Target, ribosomal protein S18-alanine N-acetyltransferase from Gemmatimonadota: MAAAEGVAPATVRAMRPADLDAVMLIERRSFTAPWEESTFRGLMRRPSAALLVAEFEDELAGYSVMWFAADEGELGDIAVTPERRGTGVGRLLLRESIAVAVSRGTRALYLEVRETNEVARRLYATFGFAVVGVRKLYYTEPVEDAIVMKLALQDEVR

Starting minibinder, 64 residues: MELTEEEIRERRMRYLLPFMEEMFEEMEEIRRENGDSPEALKEIEEIKKTMAELREMFLGGKFH

The two are predicted to dock like this:
């Protein structure tokens, strides 16, 4: 058996149009204001976006969505199907998302997370994300501040 | 530590503008190659819908 930590049978690849039905099932189960299928479809065609899926035993287990401008990027969505949460899929998705950002020359990757989401914040911190700001009352249902986190991906040498 | 509305709007616009530029160029190319054919008009309408959705998401929506 490969090392128990961080090794999952899941694999990560670029999202395809055929994935969208499964993506939408996860999205609707994960968020109170889910994105539309057409939004995912539109983003997939954009050179400035990167959409990834995680597969486990030929079933979609999760996905992530990023976008980039100049040397910065943002992780706008990341979700794991409820049945696979806590099994390492989210960590794998995040690792591969960061690898894609690095391959695109990204120097900083940003995200927003609910202030009270301690599990996600701890996960992000283990990858080196640090708090850089707060967006007051950003989330709804319930109303809550967003913590803005940043991952520096390159040396700051000028 | 509190981000201002102006700072947030500036970041969101920074990501939105490349998308808009890409989609405007895509629509121009479709017109150039196909004119006003029914297929071109349908494809352009789909792009316009995507533009409206992304504008709403980046300027007023929530990320996950």

The site centred on a hydrophobic patch formed by the target's Trp35, Leu43 and Trp67, bordered by basic Arg45 and Arg46 and by acidic Glu72 and Glu74. The binder covered it with two helices and both terminal loops. All structures and binding outcomes described here were predicted by computer, not measured. Each trial edited the baseline, the best design up to that point.

## Trial 1: p.Glu22Gln

Glu22, in the binder's first helix, lay against target Pro47 and hydrogen-bonded to Ser48. Substituting glutamine left the modelled interaction essentially unchanged. Gln22 kept the proline contact but lost the hydrogen bonds, suggesting that they contributed little.

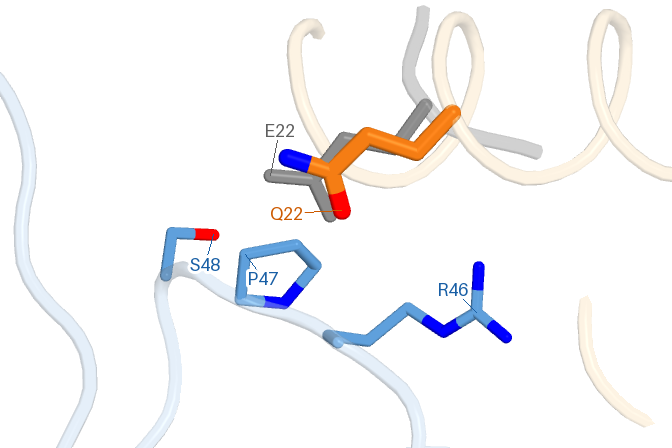
The p.Glu22Gln edit, with the old side chain in gray, the new in orange, and target Arg46, Pro47 and Ser48 in blue. Here and below, any dashes link polar atoms that lie close in one sampled model; the description keeps to bonds found in a majority of the models.

## Trial 2: p.Glu2Trp

In the binder's N-terminal loop, Glu2 only grazed target Val134 and Lys136. Tryptophan brought a predicted gain and entered the baseline. Its ring lay along target Val131, Val132, Gly133 and Val134, probably burying nonpolar surface that glutamate had left exposed.

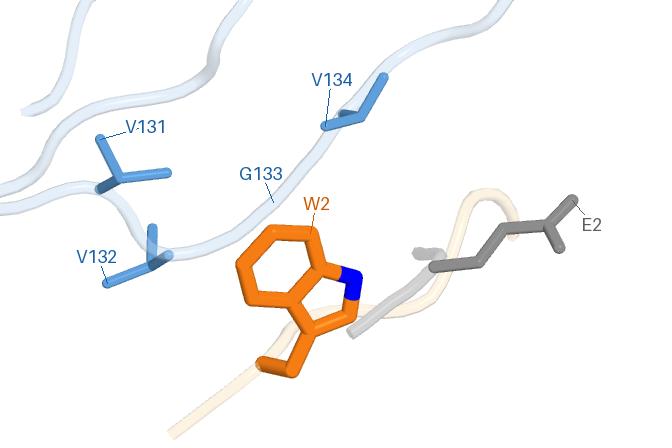
The p.Glu2Trp edit beside target Val131 to Val134, with the old binder superposed on the new pose.

## Trial 3: p.Glu5Asp + p.Met57Arg + p.Phe63Leu

Binder Glu5 formed a salt bridge with target Arg135, Met57 touched target Trp35 and Trp67, and Phe63 met target Trp67, Glu74 and Gly76. The calculation disfavored the combination. Asp5 lost the bridge, Arg57 exchanged Trp67 for a hydrogen bond to target Thr39, and Leu63 traded Glu74 and Gly76 for Trp35. Any of these could have been responsible.

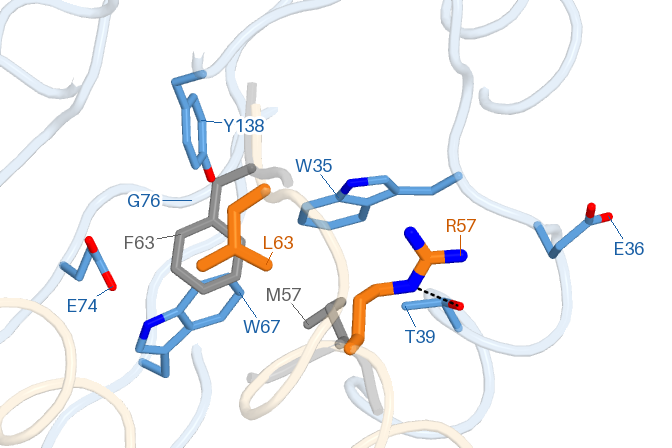
The p.Phe63Leu and p.Met57Arg edits near target Trp35, Thr39 and Trp67.

## Trial 4: p.Leu54Ser

Leu54, in the binder's second helix, rested against target Leu43. With serine, the modelled interaction became weaker. The small polar side chain made no lasting contact, presumably leaving part of the hydrophobic patch uncovered.

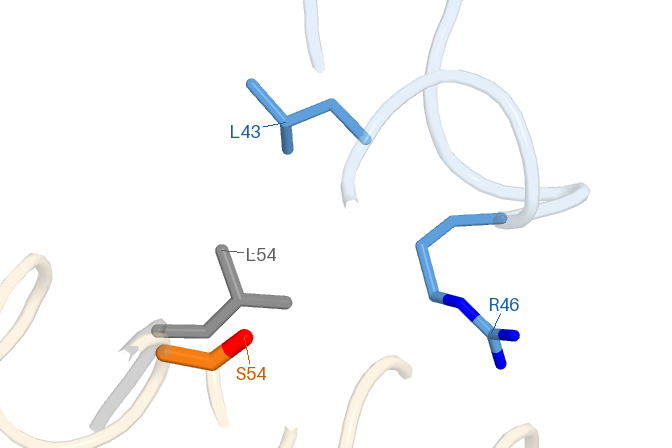
The p.Leu54Ser edit beside target Leu43 and Arg46.

## Trial 5: p.Tyr15Phe + p.Glu22Met + p.Met23Glu

Binder Tyr15 lay across target Trp67, Phe68, Ala69, Gly73 and Glu74, hydrogen-bonding to the Gly73 backbone. Binder Glu22 engaged target Pro47 and Ser48, and Met23 leaned on target Arg46. A large predicted loss followed. Phe15 and Met22 lacked their predecessors' hydrogen bonds, while Glu23 gained a salt bridge to Arg46. That bridge may not have repaid the cost of partly burying a charge, though the edits were not separated here.

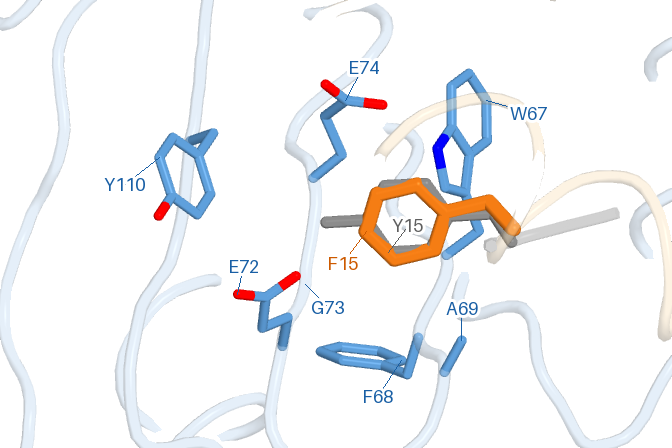
The p.Tyr15Phe edit among target Trp67, Phe68, Ala69 and Gly73.

## Trial 6: p.Tyr15Phe

This edit alone removed the binder hydroxyl that bonded to target Gly73. The calculation was indifferent, and the baseline kept tyrosine. Phe15 preserved the ring contacts and added target Glu72. The hydroxyl thus seemed dispensable, pointing to the edits at binder positions 22 and 23, or the combination, in trial 5.

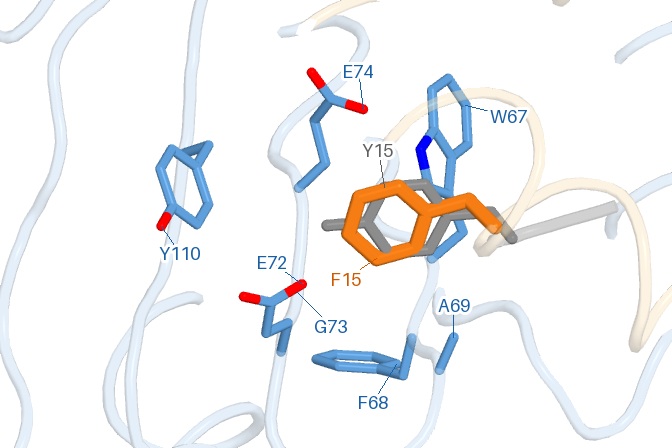
The p.Tyr15Phe edit beside target Trp67, Glu72, Gly73 and Glu74.

## Trial 7: p.Pro18Val + p.Leu54Met + p.Phe63Ile

Binder Pro18 touched target Ala69, Leu54 met target Leu43, and Phe63 contacted target Trp67, Glu74 and Gly76. The modelled interaction grew stronger, and all three edits were carried forward. Val18 still touched Ala69, Met54 reached target Gly42 and Arg46 as well as Leu43, and Ile63 retained Trp67 and Gly76. Methionine's reach or the removal of a proline from a helix may have helped, but neither was tested alone.

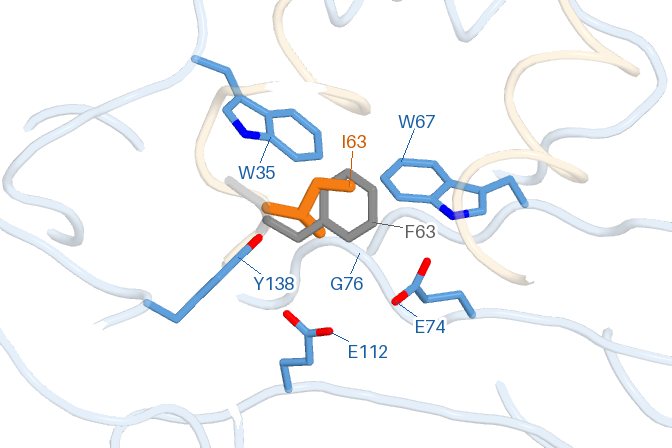
The p.Phe63Ile edit near target Trp67, Glu74, Gly76 and Tyr138.

## Trial 8: p.Trp2Tyr + p.Glu53Tyr + p.His64Ser

Binder Trp2 covered target Val131 to Gly133, and Glu53 hydrogen-bonded to target Ser38. The binder's terminal His64 nestled among target Phe31, Trp35 and Asp77, with hydrogen bonds to Glu27 and Trp35. Together the edits gave a predicted loss. Tyr2 held only Val132, Tyr53 bonded to target Thr39, and Ser64 made little contact. Reduced burial at the two termini was a plausible cause.

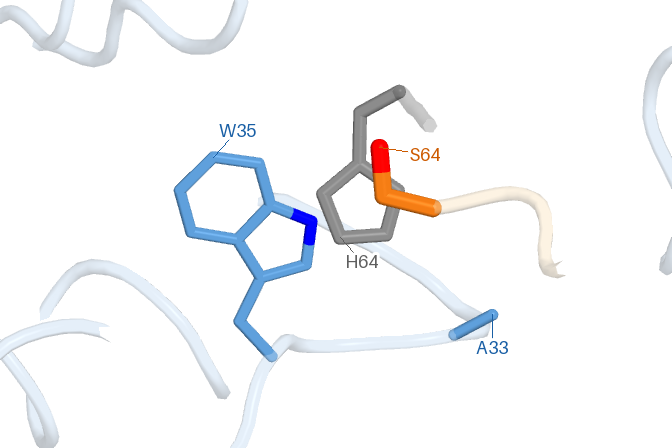
The p.His64Ser edit near target Ala33 and Trp35, with the old binder superposed on the new pose.

## Trial 9: p.Glu53His

Histidine replaced the binder glutamate bonded to target Ser38. Predicted binding stayed level, so the baseline stood. His53 touched and hydrogen-bonded to target Thr39 instead, apparently an even exchange.

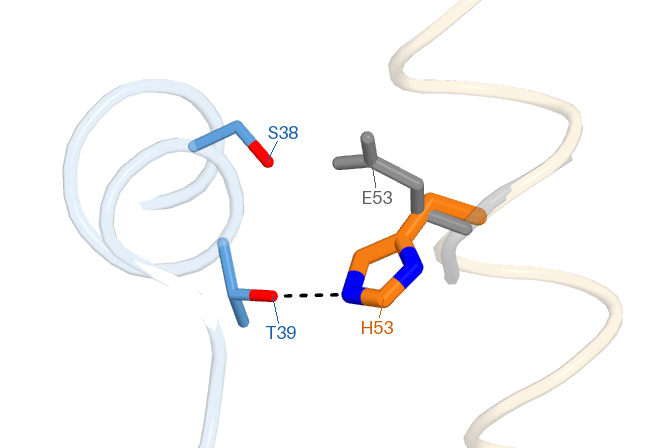
The p.Glu53His edit beside target Ser38 and Thr39.

## Trial 10: p.Glu5Asp + p.Met57Gly + p.His64Phe

Binder Glu5 paired with target Arg135, Met57 covered target Trp35, Thr39 and Trp67, and His64 bonded to target Glu27 and Trp35. This set was disfavored by the calculation. Asp5 lost the salt bridge and Gly57 had no stable contact. Phe64 settled on the residues that methionine had covered, abandoning histidine's hydrogen bonds, which suggested that its new packing could not offset the combined losses.

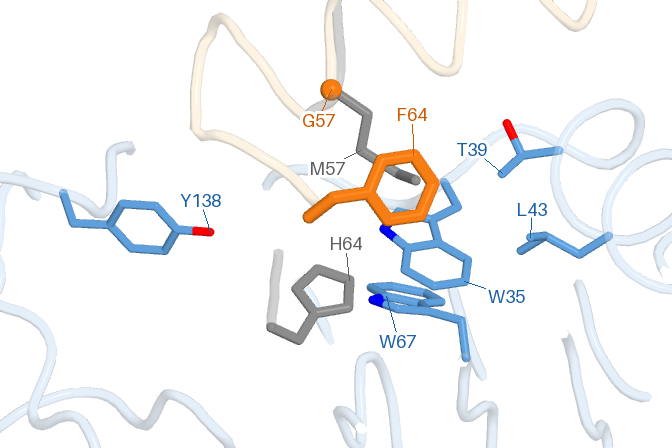
The p.His64Phe and p.Met57Gly edits near target Trp35, Thr39 and Trp67, with the old binder superposed on the new pose.

## Trial 11: p.Met23Arg

Binder Met23 lay against target Arg46. Arginine made the modelled interaction much weaker. Arg23 still touched that residue, but brought a positive charge close to both target Arg45 and Arg46, making repulsion the likely cause. Since glutamate here had also accompanied a large loss, an uncharged side chain may suit the position best.

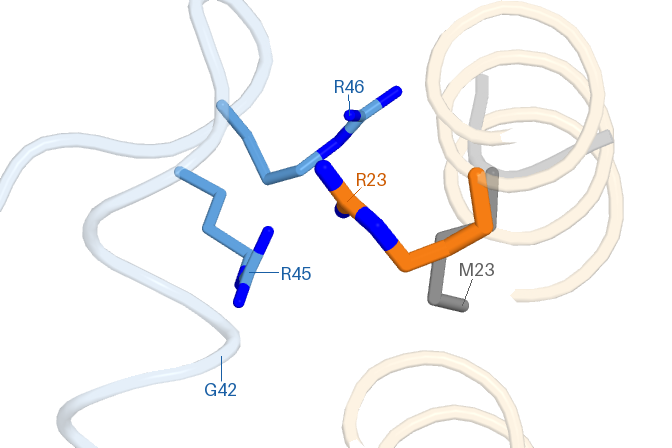
The p.Met23Arg edit beside target Gly42, Arg45 and Arg46.

## Trial 12: p.Tyr15Phe

Binder Tyr15, still bonded to the target's Gly73 backbone, was replaced in the newer baseline. No appreciable change was predicted, and tyrosine stayed. Phe15 covered the same strand surface, again implying that the ring mattered more than its hydroxyl.

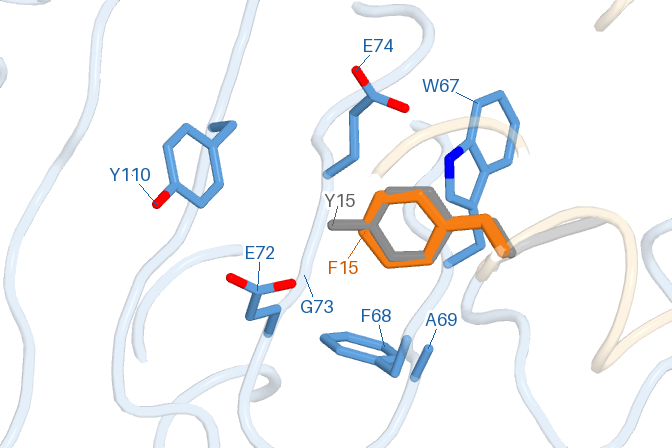
The p.Tyr15Phe edit against target Trp67 to Ala69 and Glu72 to Glu74.

## Trial 13: p.Arg14Trp + p.Glu26Asn + p.Lys62Phe

Salt bridges joined binder Arg14 to target Glu72, and binder Glu26 to target Arg45 and Arg46. The backbone of binder Lys62 bonded to target Trp35. The calculation strongly disfavored these edits. Trp14 merely brushed target Ala69, Asn26 made only a hydrogen bond to Arg46, and Phe62 moved to target Trp67 and Tyr138. The lost charge pairs probably contributed.

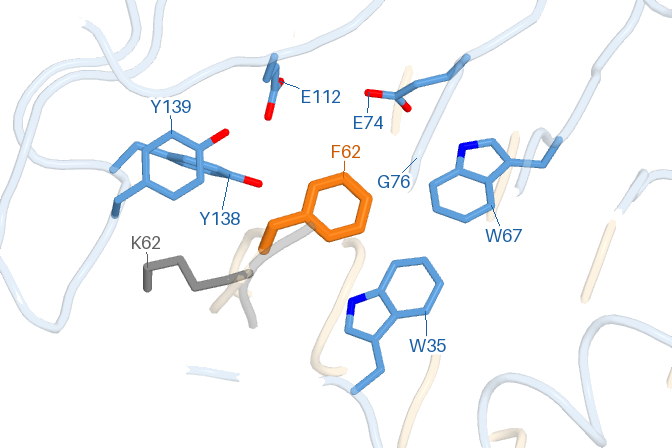
The p.Lys62Phe edit near target Trp35, Trp67 and Tyr138.

## Trial 14: p.Phe58Glu

Phe58, in the binder's second helix, rested on target Trp67. Glutamate produced a predicted loss. It left Trp67 and only skimmed target Tyr138, consistent with a carboxylate being a poor partner for this aromatic surface.

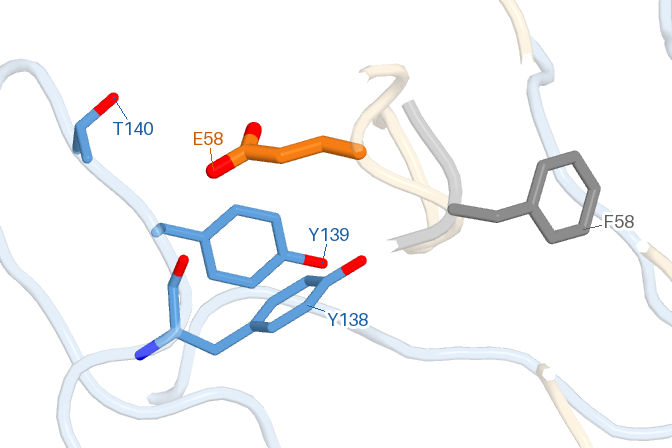
The p.Phe58Glu edit near target Tyr138, Tyr139 and Thr140, with the old binder superposed on the new pose.

## Trial 15: p.Phe19Trp + p.Glu26Ala + p.Glu53Gln

Binder Phe19 sat among target Leu43, Arg46, Ser48, Ala49 and Trp67. Binder Glu26 bridged the target's arginine pair, and Glu53 bonded to target Ser38. The predicted loss was large. Trp19 hydrogen-bonded to Ser48 but lost Arg46 and Ala49, Ala26 no longer reached the target, and Gln53 kept its bond. A poorly fitting larger ring, the missing bridges, or both could explain the result.

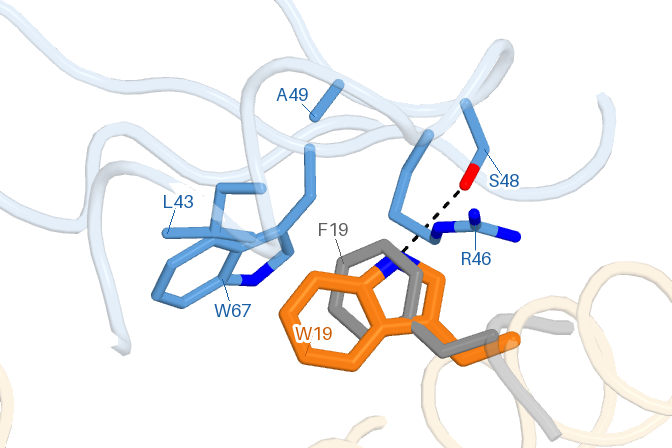
The p.Phe19Trp edit among target Leu43, Arg46, Ser48, Ala49 and Trp67.

## Trial 16: p.Phe58Lys

Lysine replaced the binder ring that contacted target Trp67. The modelled interaction weakened. Lys58 turned to target Tyr138, the binder shifted, and its Arg12 lost salt bridges to target Glu74 and Glu112. With both charges disfavored at position 58, the loss of nonpolar packing was the likeliest shared cause.

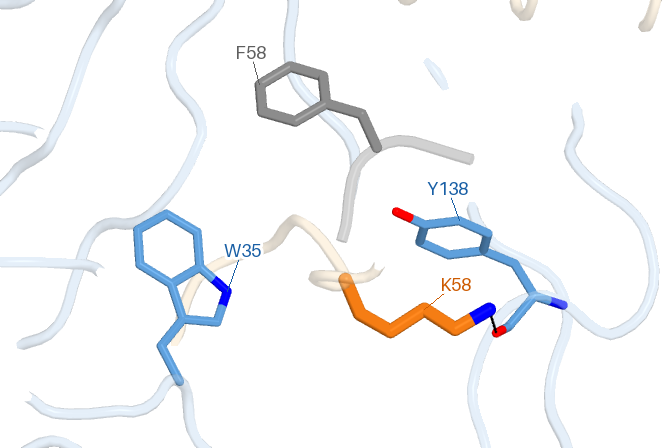
The p.Phe58Lys edit near target Trp35 and Tyr138, with the old binder superposed on the new pose.

## The final design

The best design came from trial 7 and carried p.Glu2Trp + p.Pro18Val + p.Leu54Met + p.Phe63Ile. Its interface was modelled with confidence, and its predicted interaction was far stronger than that of the starting design.

Final sequence: MWLTEEEIRERRMRYLLVFMEEMFEEMEEIRRENGDSPEALKEIEEIKKTMAEMREMFLGGKIH

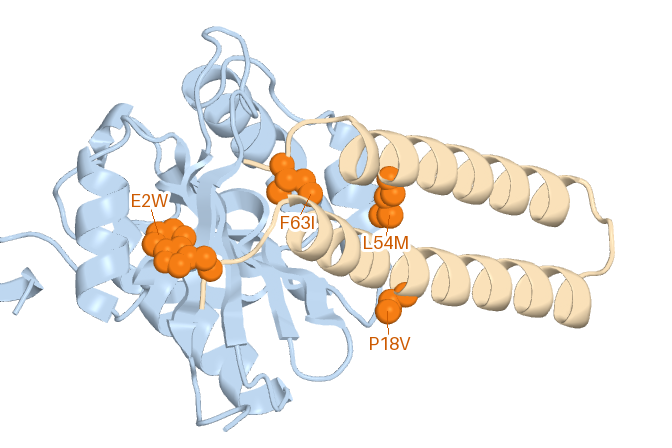
The final complex, with the target in pale blue, the binder in pale orange and the changed side chains as orange spheres.

The predictions favored a binder that covered the target's nonpolar surfaces. Single edits supported tryptophan at binder position 2, a sizeable hydrophobic side chain at 54, phenylalanine at 58, and methionine over arginine at 23. Combined edits suggested, less directly, keeping the binder's Phe19, Met57 and hydrogen-bonding His64, along with acidic Glu26 opposite target Arg45 and Arg46. Binder Val18, Met54 and Ile63 were favored as a group. Position 15 accepted tyrosine or phenylalanine, 22 tolerated glutamine, and 53 tolerated histidine. The changes to avoid, by these predictions, were a positive charge at 23 beside the target's arginines, either charge at 58, and a small polar residue at 54.